# A Minibinder for the Strands and Loops of Pan181_32710

The surface covered by this 89-residue minibinder is a patch of strands bordered by loops and the start of a helix. It belongs to the UPF0235 protein Pan181_32710 from Aeoliella. Every structure and binding outcome described here is computed rather than measured.

Target sequence: MLDLEIQGDAVLLPVKARAGGRVNGATGVRQGALLVSVTQVAEKGKANKAIAAVLAKLLGCSKSQLDLVRGATSSEKVFLVSGVGVEAIQDRVKQILGDA

Starting binder: SDELYDQITWDNSDVFFQYQILDDDSEEVIAIKLAAISDALRQMYLTAKAQGYSDEEIYNSLRELVEVQYQNDEEAREYLLAVVKEIVQ

The predicted pose of the binder on its target:
């Protein structure tokens, strides 16, 4: 179950990321965080940019609605999501990952 | 195996974010970061070995990890591939 936190009009989305994987996409939930794998490597923020693109596609929002607020140099990251509510985020994640 | 590669890359994702080599890193900083990555590779081997994976399976997974993670840095890639060979023998 995602540990989503409301912050004003936005939502803090915890992410556990893997760079240099074989696929781009959200692949599960672990310990309250969304698991995101990208094929890009961490170098020069490439993975962070790719992770934002995966999230934008998952949530049906633009990348400008996503701000990486914690974990630029960590696999444990937090994105501030604007314009997408907690229930919508949960619904989108459920659609991609199923009822598990 | 695909399972070992997947496990290793997820379990060790933080070290590649933390010790990424930057364009303006000095040779001394690069050496420190490569030492940290080398230590992580040794721990990956020890963990996989304890789980019952063969040296061949571990070598193949660690080689692929280095080739992918350092695809854009030939010097670091060559150095770390040599470390992987030393670790697995």
């Amino acid at each position: 179950m995602l540990d989503l936190e409301i912050q004003g009009d936005a939502v803090l989305l915890p992410v556990k990321a893997r760079a240099g994987g074989r696929v781009n996409g959200a692949t599960g939930v672990r310990q309250g965080a969304l698991l995101v794998s990208v094929t890009q490597v961490a170098e020069k923020g490439k993975a962070n940019k790719a992770i934002a693109a995966v999230l934008a596609k998952l949530l049906g929002c633009s990348k400008s609605q996503l701000d990486l607020v914690r974990g630029a140099t960590s696999s444990e990251k937090v994105f501030l999501v604007s314009g997408v509510g907690v229930e919508a985020i949960q619904d989108r994640v459920k659609q991609i990952l199923g009822d598990a | 195996s695909d399972e070992l590669y997947d496990q290793i890359t997820w379990d060790n994702s933080d070290v590649f974010f933390q010790y990424q080599i930057l364009d303006d890193d000095s040779e001394e900083v690069i050496a420190i970061k490569l030492a940290a990555i080398s230590d992580a590779l040794r721990q990956m081997y020890l963990t996989a070995k304890a789980q019952g994976y063969s040296d061949e399976e571990i070598y193949n997974s660690l080689r692929e990890l280095v080739e992918v993670q350092y695809q854009n840095d030939e010097e670091a890639r060559e150095y770390l591939l040599a470390v992987v060979k030393e670790i697995v023998q």

The binder lays helix 1 across the patch, with W10 against the target's strands and F17 among target residues that include A17, A19, A42 and A47. Helix 3 and nearby loops meet the edge. Each candidate carries one or two binder swaps and is compared with the baseline, the best design so far.

## Helix 1 and the neighboring loops

The Q20A+Q69N variant's predicted engagement with the target remains about steady. Binder loop position 20 only grazes the target's A42–K44 stretch with either side chain. In helix 3, Q69 hydrogen-bonds to the backbone of target A19, whereas the shorter asparagine rests against A19 and bonds to the backbone of target G20 and V41. Contacts along helix 1 also shift, with gains and losses that may cancel. The baseline stays.

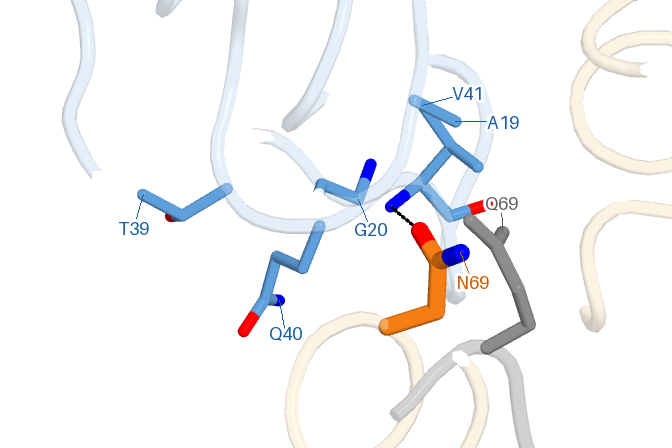
Q69N near target A19, G20 and V41, with the old side chain in gray, the new one in orange and target residues in blue. The close-ups each come from a single predicted structure, whose polar contacts are dashed; the text goes by what most predictions agree on, which may be fewer bonds.

The Q18A variant probably binds about as strongly as the baseline and is not kept. Q18, at the end of helix 1, makes a backbone-to-backbone hydrogen bond with target T73, which alanine only brushes in this model. Neither the bond nor the glutamine side chain appears essential.

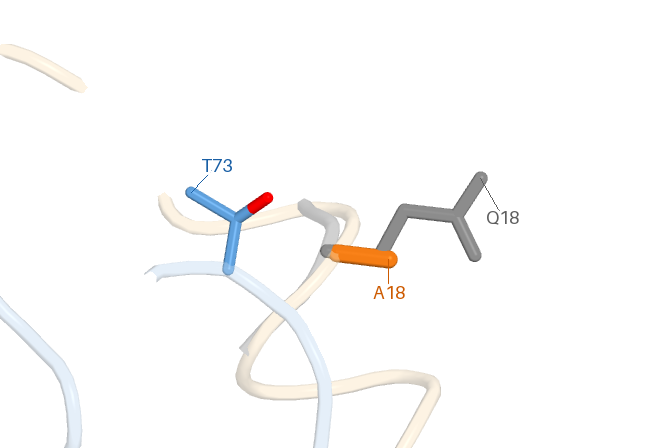
Q18A beside target T73.

S13I+D14S is predicted to weaken binding greatly and is dropped. In the baseline's helix 1, S13 hydrogen-bonds to the backbone of target A17 and lies against target R18, while D14 bonds to target S74 and S75. The variant yields no reliable bound structure. Isoleucine adds bulk and removes a hydroxyl, and serine removes a carboxylate, so either swap could be responsible.

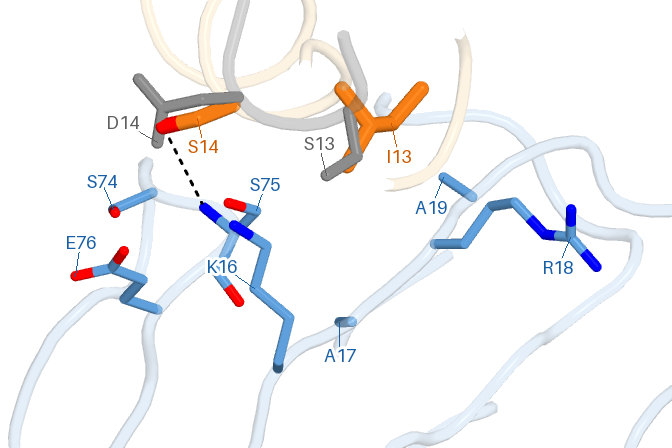
S13I+D14S near target A17, R18, S74 and S75.

Q20A alone seems to leave complex formation largely unaffected. The loop glutamine skims target A42 through G45 and T73, while alanine settles against A42. A small nonpolar contact apparently serves as well as several glancing ones, and the baseline stands.

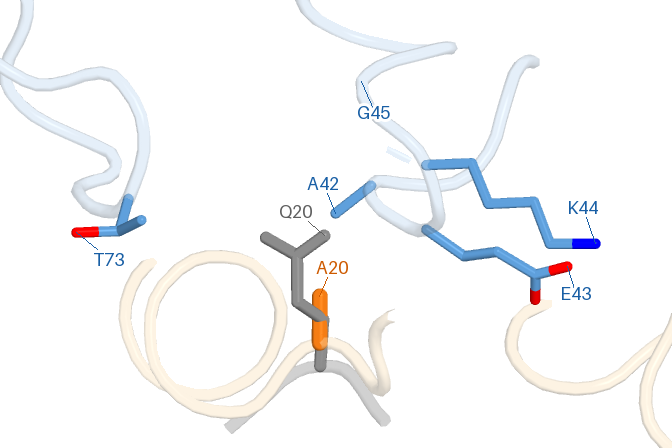
Q20A beside target A42–G45 and T73.

With Q18L+E64Y, the binder is expected to bind about as strongly as the baseline, so neither swap is retained. Leucine preserves the bond to target T73, which uses only backbone atoms. In helix 3, tyrosine gives up the salt bridge from E64 to target R22 and finds no lasting contact. That bridge may be expendable because binder D2 pairs with the same arginine.

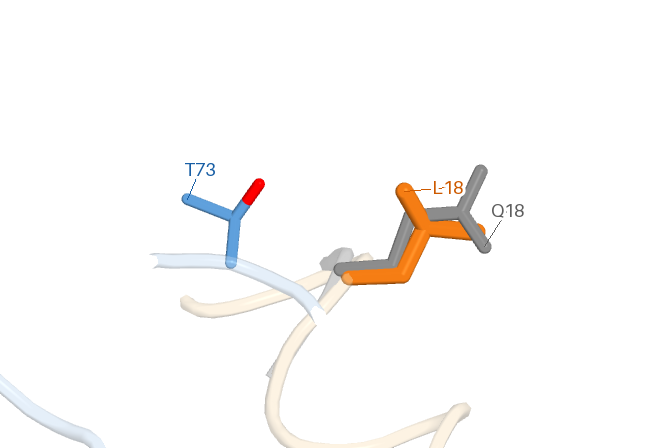
Q18L beside target T73.

## The middle and start of helix 1

For D14E, the predicted direction of binding is upward. Both acids hydrogen-bond to target S74 and S75, including the S75 backbone, but glutamate rests against S74 where aspartate rested against S75. A carboxylate is a good acceptor for hydroxyls and backbone amides, and the extra methylene may let it approach them with less strain. D14E enters the baseline.

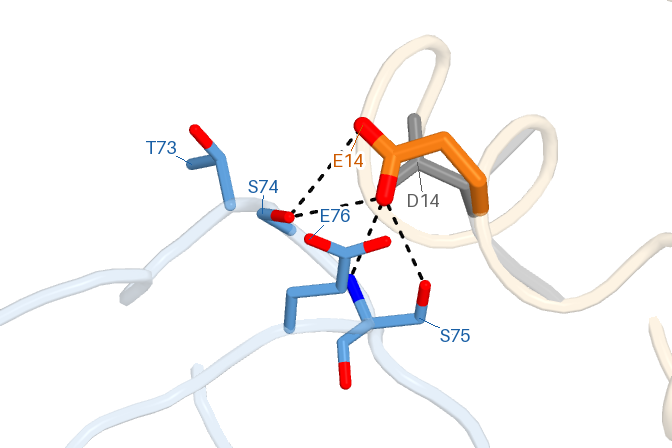
D14E beside target S74 and S75.

The E14K+F16L variant's engagement likely fades, and it is set aside. Lysine loses the hydrogen bonds to the target serines and only grazes S75, while leucine loses F16's faint contact with target A42. Binder S13 also leaves target R18, and the backbone bond to target T73 disappears. Replacing an acceptor with a positively charged donor is a plausible cause, although the paired swap prevents a firm assignment.

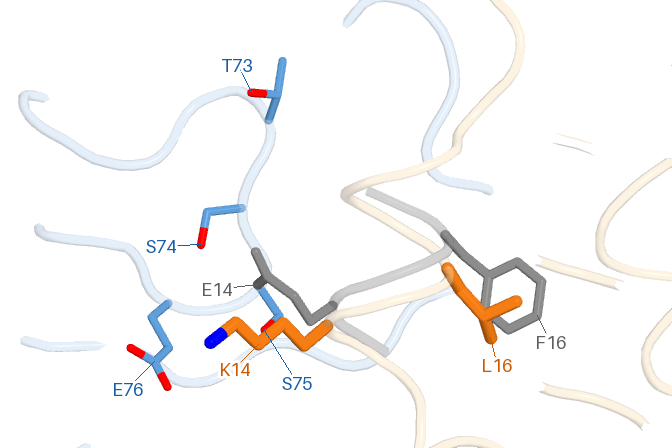
E14K+F16L, with target T73–E76.

The D6E+W10L variant probably binds far less strongly and is discarded. Baseline D6 forms a salt bridge with target R18, and W10 spreads over target K16, A17, R18, L35, V36 and S37. The variant has no dependable pose. Glutamate keeps the charge, but leucine cannot cover the area of an indole ring, which makes W10L the likelier cause without proving it.

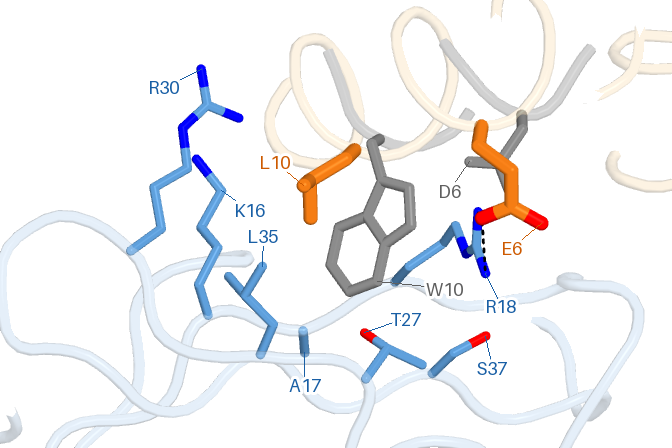
D6E+W10L near target K16, A17, R18, L35 and S37.

D2Q+Q20H is predicted to weaken binding, so the baseline holds. Neutral glutamine at the start of helix 1 loses the salt bridge to target R22 and keeps only a glancing contact. Histidine lies against target A42, as Q20 does in this baseline. Binder S13 and F17 also lose their close contacts with target R18 and T73, respectively. Lost charge pairing or a disturbed seating of the helix could explain the result.

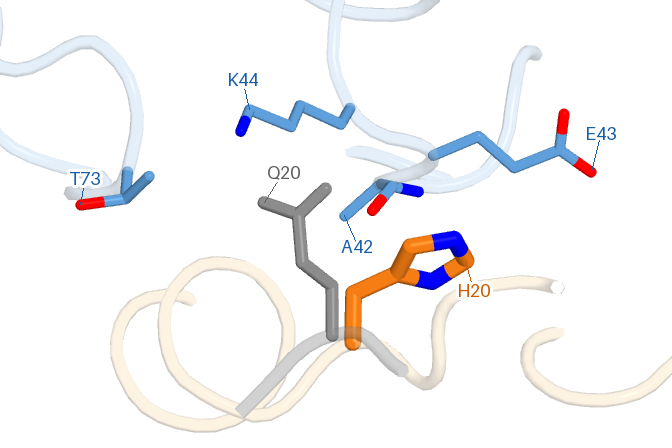
Q20H beside target A42, E43, K44 and T73.

## The interface rim and helix 3

Q18A+L22E seems to favor complex formation in the model and joins D14E in the baseline. Alanine here keeps the backbone bond to target T73, and binder loop position 22 has no lasting target contact as leucine or glutamate. The contacts do not explain the gain. Q18A alone made little difference earlier, but that was before D14E, so neither swap can take sole credit.

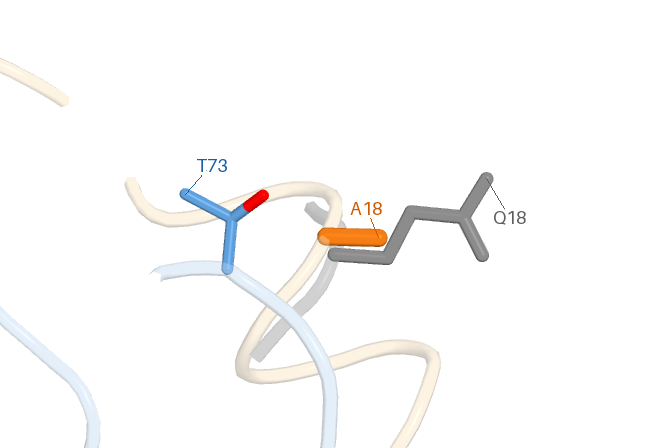
Q18A beside target T73.

With V68N+Q71P, the binder is expected to bind much more weakly, and the candidate is dropped. V68 in helix 3 sits against target G20, whereas asparagine merely brushes G20 and V41. In the following loop, proline makes closer contact with target V41 than glutamine does. Losing a nonpolar fit over the glycine, or restricting the loop with proline, may outweigh that new contact.

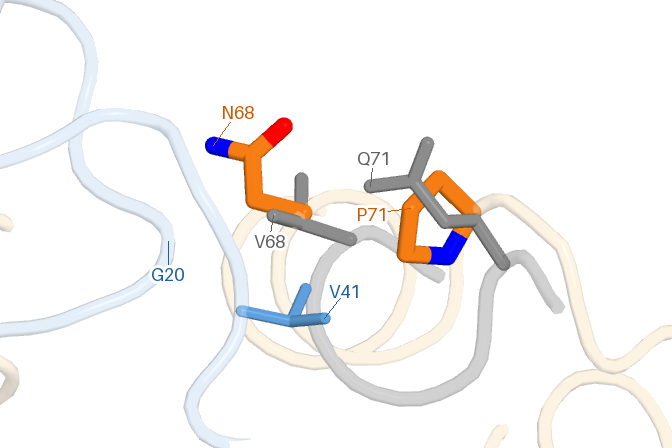
V68N+Q71P near target G20 and V41.

For E3A+L65I, predicted binding moves upward, and both swaps are carried forward. Neither position 3 in helix 1 nor position 65 in helix 3 contacts the target steadily, before or after. Binder N72, already hydrogen-bonded to target E43, now also nestles against it. A subtle change in the binder's own packing is possible, but the cause remains uncertain.

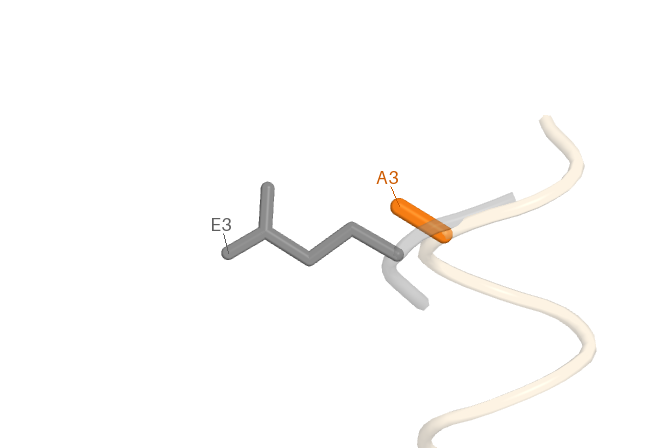
E3A, with no target residue close enough to be drawn.

## Facing the target's arginines and serines

The T9Y variant's engagement likely fades sharply, and the baseline stays. T9 in helix 1 both hydrogen-bonds to target R18 and fits against it. With tyrosine, no reliable complex emerges. This single swap shows that the position is sensitive, probably because a large ring cannot fit where threonine's compact side chain does.

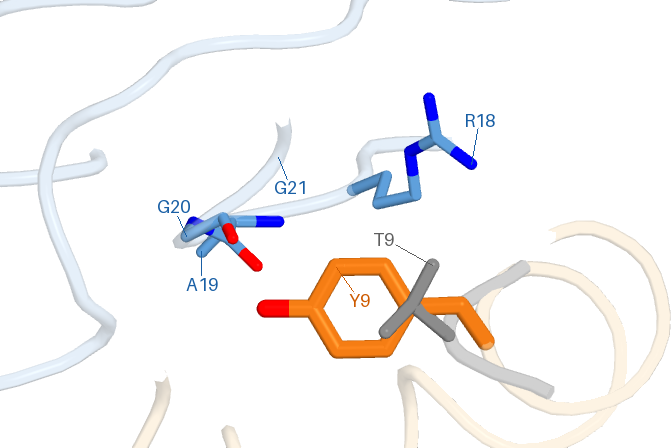
T9Y near target R18–G21.

The D2W variant probably binds about as strongly and is not adopted. Tryptophan replaces the salt bridge to target R22 with contact against that side chain, a common arrangement for an aromatic ring and arginine. Binder D6 gains a bridge to R22 while E64 loses its own. The arginine seems able to change partners, so the decline with D2Q+Q20H does not establish that position 2 needs an acid.

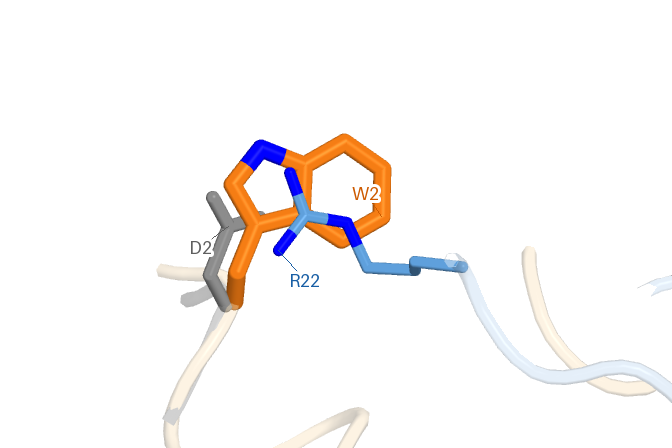
D2W beside target R22.

Y5K+E14R is predicted to weaken binding severely and is discarded. In helix 1 of the baseline, Y5 hydrogen-bonds to the backbone of target G20 and lies along target R22, while E14 holds the serine pair. No trustworthy pose is found for the variant. Lysine may be repelled by R22, and arginine cannot accept hydrogen bonds as glutamate does, so both swaps are suspect.

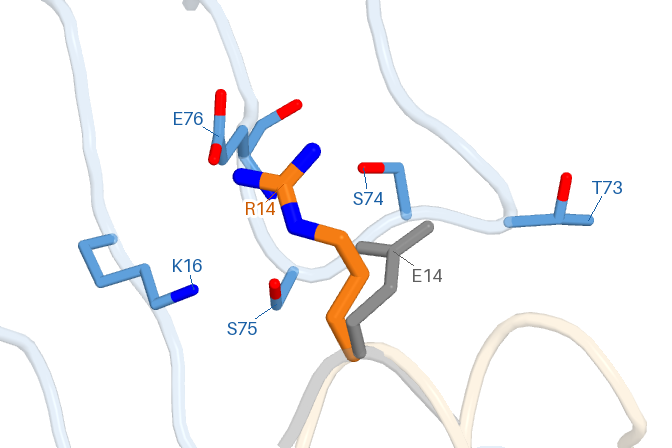
E14R near target S74 and S75, with the variant laid onto the earlier design's pose.

E14S+A18K seems to disfavor complex formation strongly in the model and is also left behind. Serine retains a hydrogen bond to the backbone of target S75 but loses glutamate's other contacts with the serine pair. Lysine preserves the backbone bond to target T73. Every candidate lacking an acid at position 14 fares worse in the predictions, which points toward E14S, although each carries a second swap.

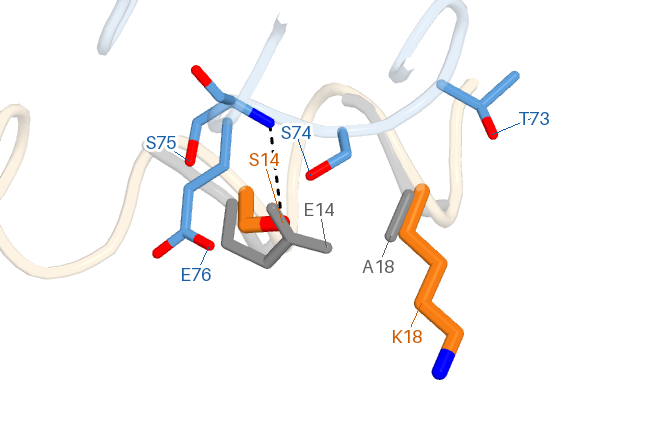
E14S+A18K near target T73, S74 and S75.

With Y5W+E64A, the binder is expected to bind about as strongly as the baseline, which remains in place. Tryptophan loses tyrosine's bond to the target G20 backbone but covers target G21 and R22. Alanine removes E64's bridge to R22, and binder E14 gains a hydrogen bond from its backbone to target S75. Aromatic contact may matter more at position 5 than the hydroxyl does.

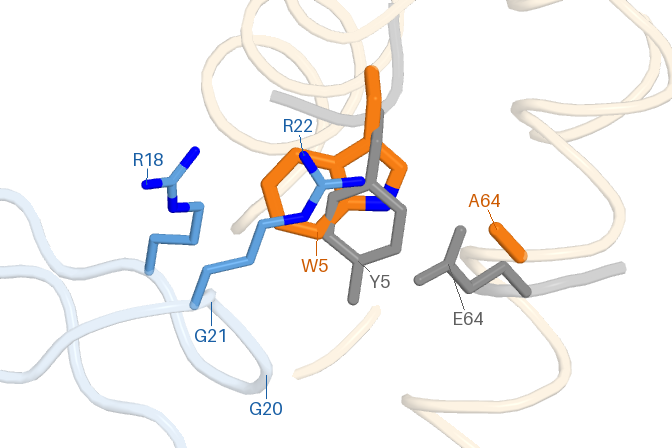
Y5W+E64A near target G20, G21 and R22.

## The whole interface

The best design carries E3A+D14E+Q18A+L22E+L65I. It is predicted to bind far better than the starting design, with a confidently modelled interface.

Final binder: SDALYDQITWDNSEVFFAYQIEDDDSEEVIAIKLAAISDALRQMYLTAKAQGYSDEEIYNSLREIVEVQYQNDEEAREYLLAVVKEIVQ

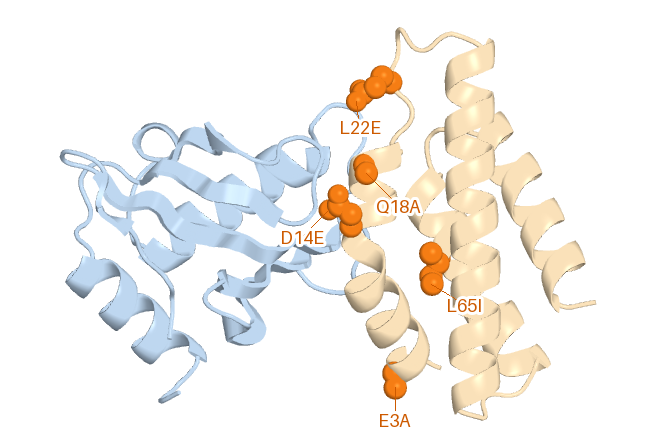
The final complex, with the target in pale blue, the binder in pale orange and side chains that differ from the start as orange spheres.

The predictions favor a binder anchored by helix 1. Position 14 is best served by an acid facing target S74 and S75, preferably glutamate. Small hydroxyl-bearing residues at 9 and 13 and the acid at 6 suit the strand around target R18. W10 and F17 supply broad aromatic contact, although W10 is changed only in a pair and F17 is never varied.

At the edges, the predictions favor an aromatic residue at 5 against target R22 and a compact nonpolar residue at 68 over target G20. Positions 2, 18, 20, 64 and 69 allow some variation, and individual salt bridges to R22 appear replaceable. The clearest thing to avoid is a bulky ring at 9. Paired swaps also argue against serine or a positive charge at 14, a smaller side chain at 10, isoleucine at 13, lysine at 5, and asparagine at 68 combined with proline at 71.